Scientist: What is the target, and where does the nanobody sit on it?

Colleague: It is a Bet v I/major latex protein domain-containing protein from Acorus. The modelled site spans a helix, neighbouring loops and a few strand residues.

Scientist: The target sequence is: MVAGVHTEEFTSTVSVEKLWKAGVDDAHNLLPTLLPHVITGVEVIEGSGGPGTLKKFTFTDVVEYKSLTDRVDIYDPANHLFKHSVVEGGLLGTKLKSLVFEIKVEAAGEGGCLVKVKAEYDSIDDSFPTAEEAAKITGNVVGMIKAVEGYLLAN

The starting nanobody is: EVQLVESGGGLVQPGGSLRLSCAASGFTFSDYLLAWYRQAPGKGRELVAGISTKGRTHYADSVKGRFTISRDNAKNTLYLQMNSLRPEDTAVYYCAAFDTSRGPISTEDHWGQGTLVTVSS

In silico complex, binder last:
């Protein structure tokens, strides 16, 4: 069992409020339209966005796993802090014992933002993840946020 | 400079076949998830098919069994074999490439300018 953390951040010219609203509040509606080559759907199974909300992601056959279920742990729009755990599917049960993500959006520059993504995980054994594999874990969440950013910049 | 250049579009009768090609340059082709999208007049762009770096494929329901996506990494070329064509397949077809070096859900993408397919009697 190996506990680990991987972090990534990037800046955007999109405002904190726009990125938060689209990237956290509305992401389940946007992502299947923005990333149809990998995401077939995001279904809110339970809840309305606060803690305990369950969202099921389903993927195309190009992804090695068919689905995952995500639970909201912290939803804090005043501080633009969002924390969520994978509770079923994905790498859980095959490579990881637990996987938790944190997204923090902060004001940066003139009217833009800094997006910080952290993945916290416990591995089933110490052969996973390598540094490269850990970067791919955060990279999936960063990719989703960047798809939303691209949508906002184009509209 | 990254380039994706589609070819092989044209006018075809219903029931006919076409093979689209997308020639790629300026990036490491084998590291990218590749896809075909299409846009019919007055409609939004929609996914047709995708193929992973390892060859796994996905098809929109409307084309399953009629279209085949494939890739030739040695030639840096993506293909779409389109059989049993129907008038509703009329669209501009776009090649897209998505960088998967940071996981399968990446938005670093490249797009071609498209090739027109018209299915009409």
């Amino acid at each position: 069992m190996v506990a680990g953390v991987h972090t990534e951040e990037f800046t955007s010219t999109v405002s904190v409020e726009k990125l938060w609203k689209a990237g956290v509040d509305d992401a389940h509606n946007l992502l299947p339209t923005l990333l149809p080559h990998v995401i077939t759907g995001v279904e809110v199974i339970e809840g309305s966005g606060g803690p305990g909300t369950l969202k099921k992601f389903t993927f195309t056959d190009v992804v090695e796993y068919k689905s995952l279920t995500d639970r909201v742990d912290i939803y804090d729009p005043a501080n633009h802090l969002f924390k969520h755990s994978v509770v079923e599917g994905g790498l859980l049960g095959t490579k990881l014992k637990s996987l938790v993500f944190e997204i923090k959006v902060e004001a940066a520059g003139e009217g833009g933002c800094l997006v910080k993504v952290k993945a916290e995980y416990d591995s089933i054994d110490d052969s996973f993840p390598t540094a490269e594999e850990a970067a791919k874990i955060t990279g999936n969440v960063v990719g989703m946020i960047k798809a939303v950013e691209g949508y906002l910049l184009a509209n | 400079e990254v380039q994706l250049v589609e070819s092989g579009g044209g006018l075809v009768q219903p029931g006919g076949s076409l093979r689209l090609s997308c020639a790629a340059s300026g990036f490491t082709f084998s590291d990218y998830l590749l896809a075909w999208y299409r846009q019919a007049p007055g409609k939004g762009r929609e996914l047709v098919a995708g193929i992973s770096t390892k060859g796994r494929t996905h098809y929109a329901d409307s084309v399953k069994g009629r279209f085949t996506i494939s890739r030739d990494n040695a030639k840096n070329t993506l293909y779409l074999q389109m059989n049993s064509l129907r008038p509703e397949d009329t669209a501009v077809y776009y090649c897209a490439a998505f960088d998967t070096s940071r996981g399968p859900i990446s938005t670093e993408d490249h797009w071609g300018q498209g090739t027109l397919v018209t299915v009409s009697s």

How should I read the results?

Colleague: All structures and outcomes are computed, and none is confirmed by experiment. Each candidate is compared with the incumbent, the best design so far. Numbering is sequential along each chain and follows no antibody scheme.

Scientist: What does H58Q in CDR2 do?

Colleague: It is predicted to be damaging. Glutamine rests against target Thr60 just as histidine does, and binder Ile105 even gains contact with target Ile39, so the contacts don't explain the loss.

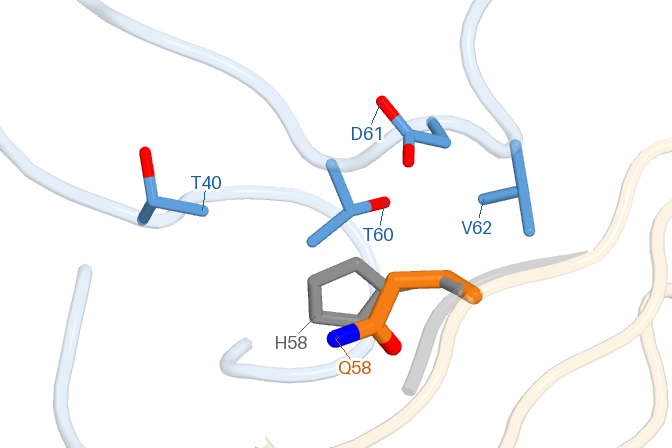
H58Q near target Thr40, Thr60, Asp61 and Val62, with the old side chain gray, the new one orange and target residues blue. The close-ups each come from a single predicted structure, whose polar contacts are dashed; some don't hold up in repeat predictions, and the text doesn't count them.

Scientist: And T57Y, next door?

Colleague: That is predicted to be neutral. Threonine and tyrosine both only graze target Asp61 and Val62, so the ring finds no new surface to cover. Neutral mutations, like harmful ones, are left behind.

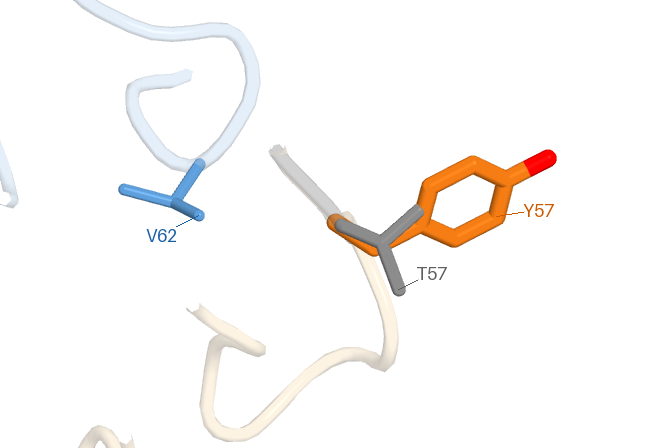
T57Y beside target Val62.

Scientist: What about I105L in CDR3?

Colleague: It is predicted to be tolerated. Leucine keeps the backbone hydrogen bond to target Asn140 and the packing against Asn140 and Met144. It also reaches target Val38 and Ile39, with no evident gain. Either hydrophobic isomer seems to fit.

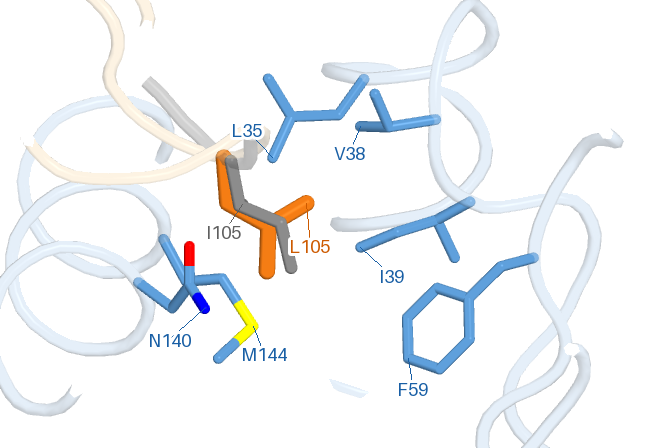
I105L among target Leu35, Val38, Ile39, Phe59, Asn140 and Met144.

Scientist: And G103L in the same loop?

Colleague: This candidate is predicted to destabilize the complex. Glycine lies lightly against target Lys136 and Asn140. Leucine presses on target Gly139, and binder Arg102 loses its salt bridge to target Glu8, although CDR2 gains contacts. A side chain so close to the helix may disturb the loop.

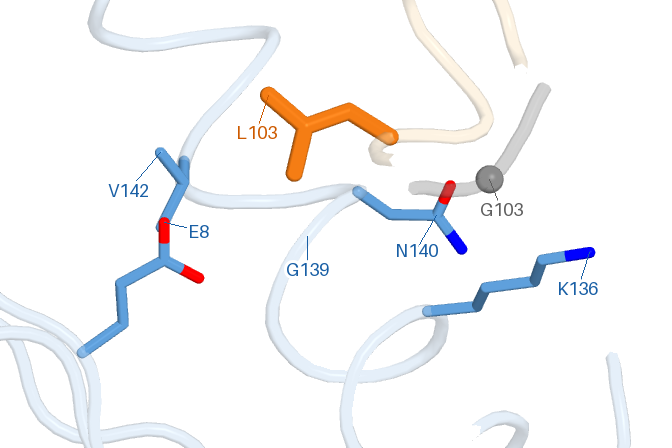
G103L with target Glu8, Lys136, Gly139, Asn140 and Val142.

Scientist: How does H58N fare?

Colleague: It is predicted to be harmless. Asparagine keeps histidine's contact with target Thr60. So does the longer glutamine, which fares worse, so that contact alone cannot tell us what suits this position.

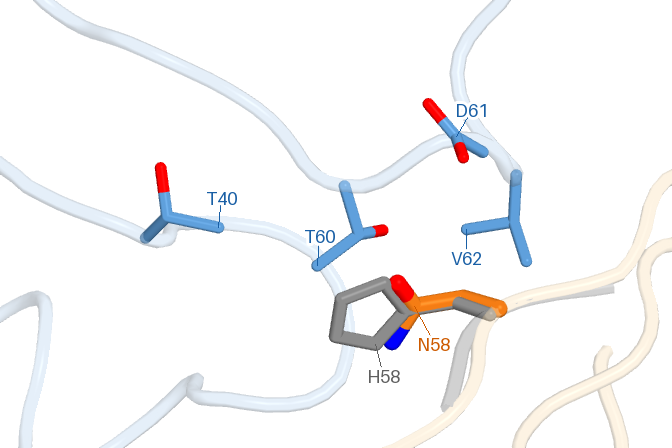
H58N near target Thr40, Thr60, Asp61 and Val62.

Scientist: What happens with G50W in CDR2?

Colleague: It is predicted to be severely deleterious. Glycine just brushes target Val62, and with tryptophan the nanobody cannot be placed reliably. The large ring probably has no room.

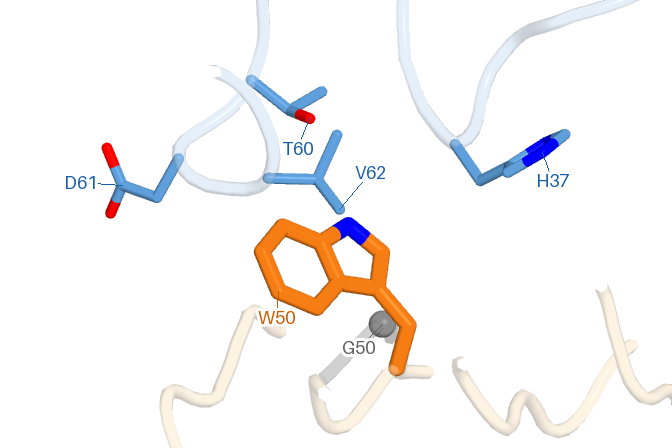
G50W with target His37, Thr60, Asp61 and Val62.

Scientist: And G50A?

Colleague: That is predicted to be beneficial, and it becomes the incumbent. Alanine stays in light contact with target Val62 and now also brushes His37, while binder Thr107 loses contact with target Gly143. The contacts change little, but a methyl group may fill a gap too small for tryptophan.

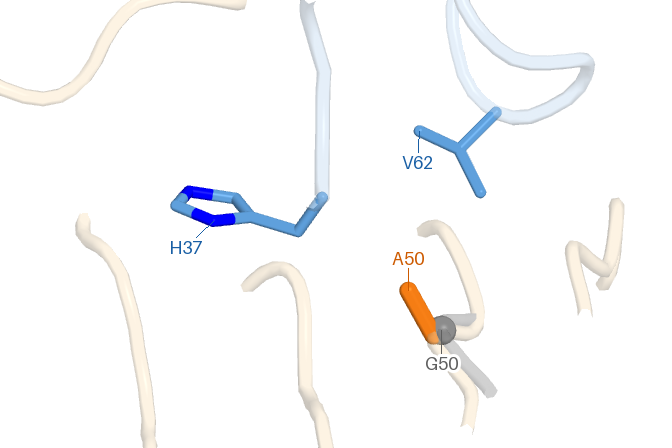
G50A beside target His37 and Val62.

Scientist: With Ala50 in place, what does R102G do in CDR3?

Colleague: The predicted effect is neutral. The salt bridge to target Glu8 disappears, but the glycine backbone hydrogen-bonds to target Asn140, and nearby CDR3 contacts shift. Those adjustments may compensate. Arg102 stays in the binder.

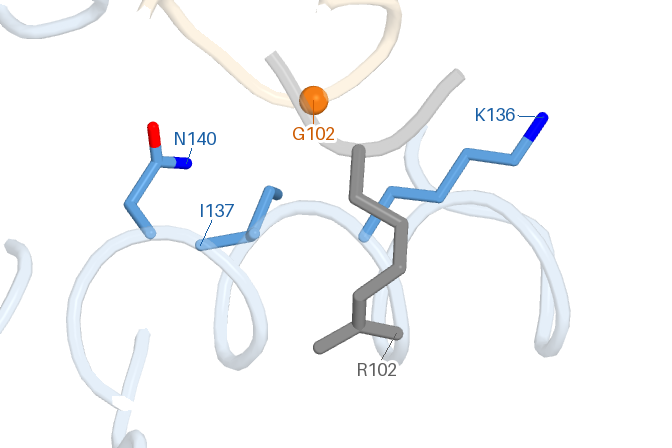
R102G near target Lys136, Ile137 and Asn140, with the old binder overlaid on the new pose.

Scientist: What about T107Q, further along CDR3?

Colleague: It is predicted to stabilize the complex, and it is carried forward. Threonine rests on target Val142. Glutamine keeps that contact, lies against target Lys146 and hydrogen-bonds to both Lys146 and Glu8. Its longer side chain ends in an amide that can donate and accept hydrogen bonds, which plausibly suits these oppositely charged neighbours.

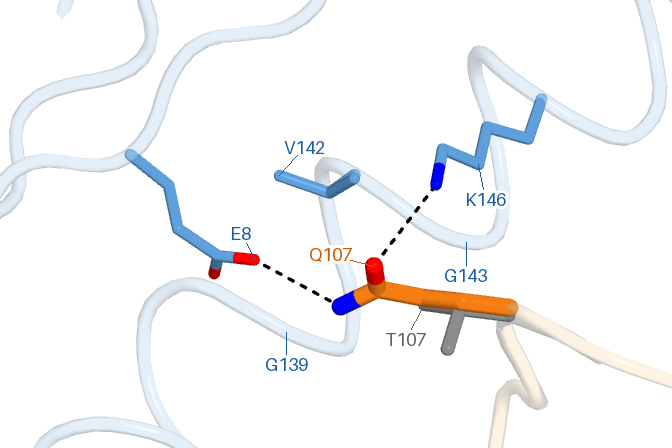
T107Q with target Glu8, Gly139, Val142, Gly143 and Lys146.

Scientist: K54D reverses a charge in CDR2. What follows?

Colleague: It is predicted to be tolerated. Lysine's salt bridge to target Glu64 is lost, and aspartate finds no lasting partner. The bridge may contribute little, as is common where water competes for charged groups.

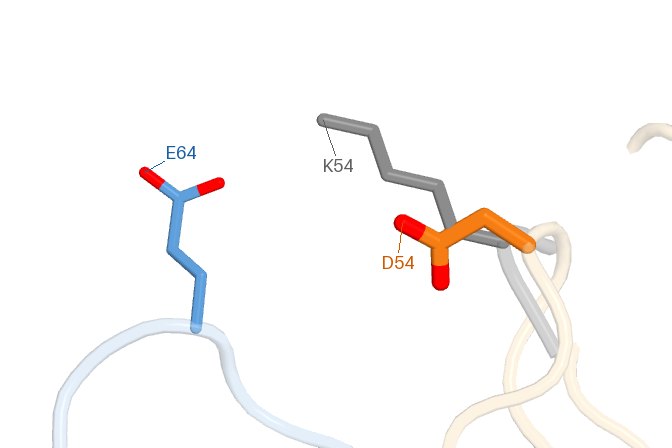
K54D beside target Glu64.

Scientist: And L33T in CDR1?

Colleague: This mutation is predicted to be harmless. Leucine sits against target His37 and Val62, which the shorter threonine hardly reaches. Elsewhere, binder Ala50 and Ile105 lose some packing, while Ile105 reaches target Leu35 and Gln107 bonds to the backbone of target Gly139. These changes may cancel out.

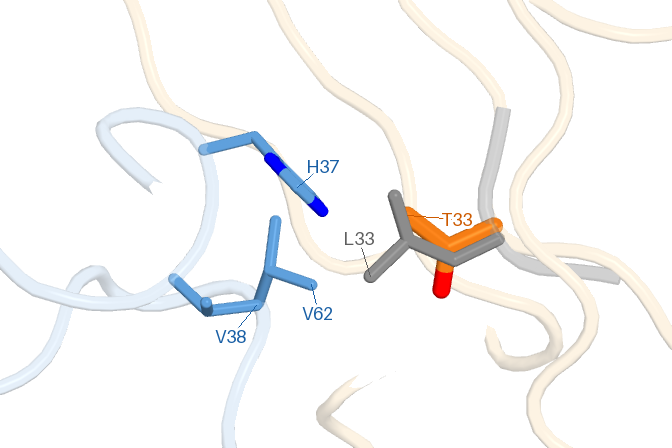
L33T near target His37, Val38 and Val62.

Scientist: What does Q107L do?

Colleague: It is predicted to be harmful. Leucine still touches target Val142 but cannot make the hydrogen bonds to Glu8 and Lys146, and it loses the packing against Lys146. Together with threonine's result, this suggests that the position needs both reach and a polar tip.

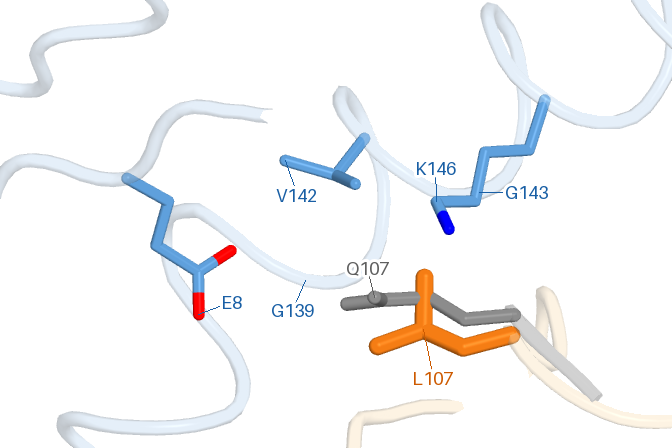
Q107L with target Glu8, Gly139, Val142, Gly143 and Lys146.

Scientist: How about T100I in CDR3?

Colleague: It is predicted to be neutral. Threonine only skims target Lys136, and isoleucine makes no consistent contact, so the added hydrophobic surface apparently has nothing to lie against.

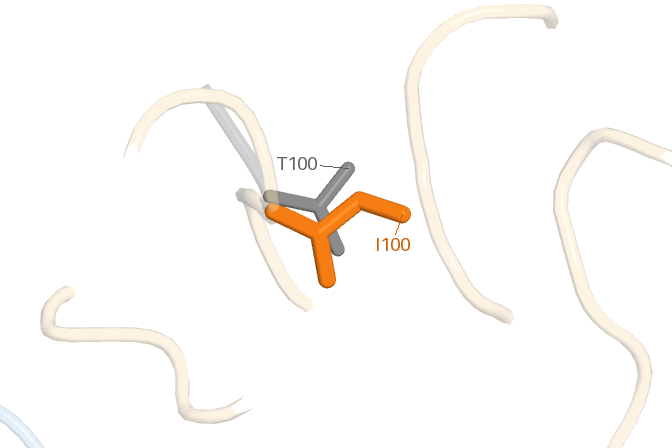
T100I, with no target residue close enough to be drawn.

Scientist: And P104F, also in CDR3?

Colleague: That is predicted to be advantageous, and the candidate becomes the incumbent. Proline contacts target Val63 and Asn140. Phenylalanine keeps both, extends to target Val38, Phe59 and Tyr65, and makes a backbone hydrogen bond to Asn140. Its ring appears to fill a hydrophobic, partly aromatic patch beyond proline's reach. The loop may also settle better, since binder Ile105 gains contact with target Leu35 and binder Gln107 bonds to the backbone of target Gly139.

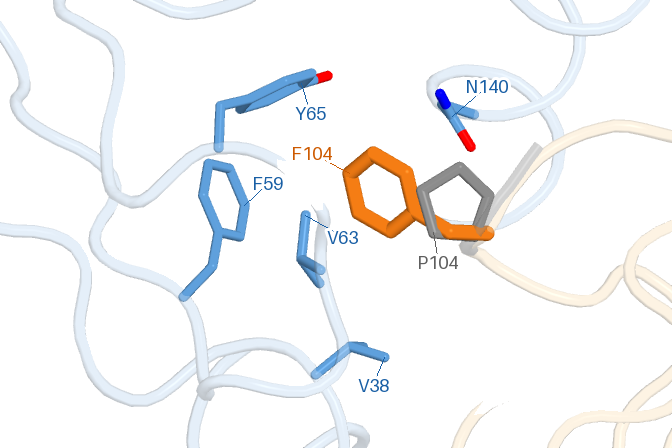
P104F among target Val38, Phe59, Val63, Tyr65 and Asn140.

Scientist: What does G103N do beside that phenylalanine?

Colleague: It is predicted to be strongly damaging. Asparagine lies against target Lys136, Gly139 and Asn140, where glycine makes little contact, and hydrogen-bonds to the Gly139 backbone. Binder Arg102 again loses its bridge to target Glu8. Both a polar and a nonpolar replacement fare worse, so the loop may need glycine's small size or backbone freedom.

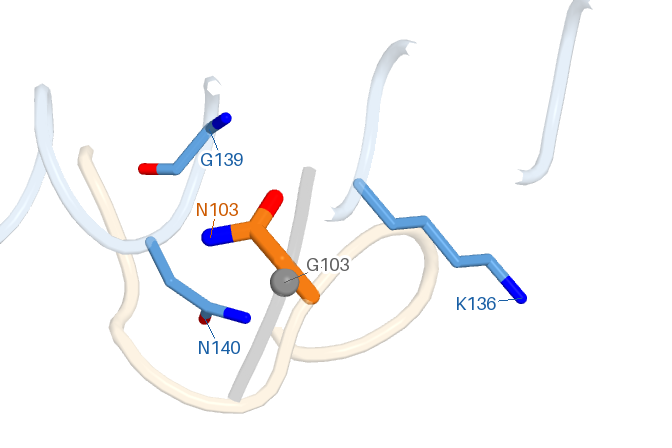
G103N with target Lys136, Gly139 and Asn140.

Scientist: And R102G on this incumbent?

Colleague: Again it is predicted to be tolerated, and the incumbent stands. Glycine gives up the salt bridge and merely grazes the target helix, while binder Gln107 trades its hydrogen bond to target Gly139 for one to Glu8. Losing the bridge is therefore unlikely by itself to explain the damage at binder position 103.

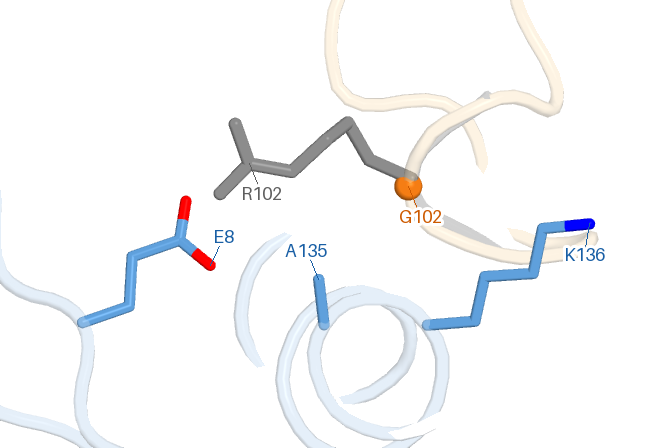
R102G near target Glu8, Ala135 and Lys136.

Scientist: Which design comes out best overall?

Colleague: The one carrying G50A, T107Q and P104F. It is predicted to be far better than the start, with a confidently modelled interface.

Its sequence is: EVQLVESGGGLVQPGGSLRLSCAASGFTFSDYLLAWYRQAPGKGRELVAAISTKGRTHYADSVKGRFTISRDNAKNTLYLQMNSLRPEDTAVYYCAAFDTSRGFISQEDHWGQGTLVTVSS

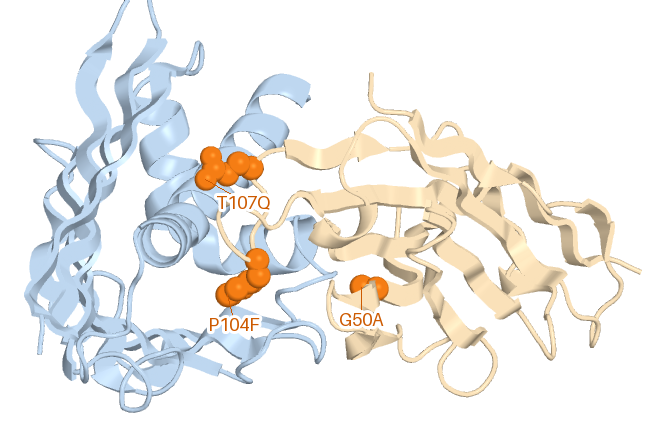
The final complex, with the target pale blue, the binder pale orange and the side chains that differ from the start as orange spheres.

Scientist: So what does this target want from a binder?

Colleague: The predictions favor a CDR3 that fits between the target's helix and loops. That means an aromatic ring at binder position 104, isoleucine or leucine at 105, and a long polar side chain such as glutamine at 107, facing target Lys146. Around target His37, binder Tyr37, Leu47 and Phe98 supply further contacts, though their importance is untested, and alanine is favored at binder position 50.

The binder's salt bridges from positions 54 and 102 each appear dispensable, and its positions 33, 57 and 100 accept the replacements tried. The predictions argue against great bulk at 50, glutamine at 58, leucine at 107 and replacing the glycine at 103, even when the replacement touches more of the target.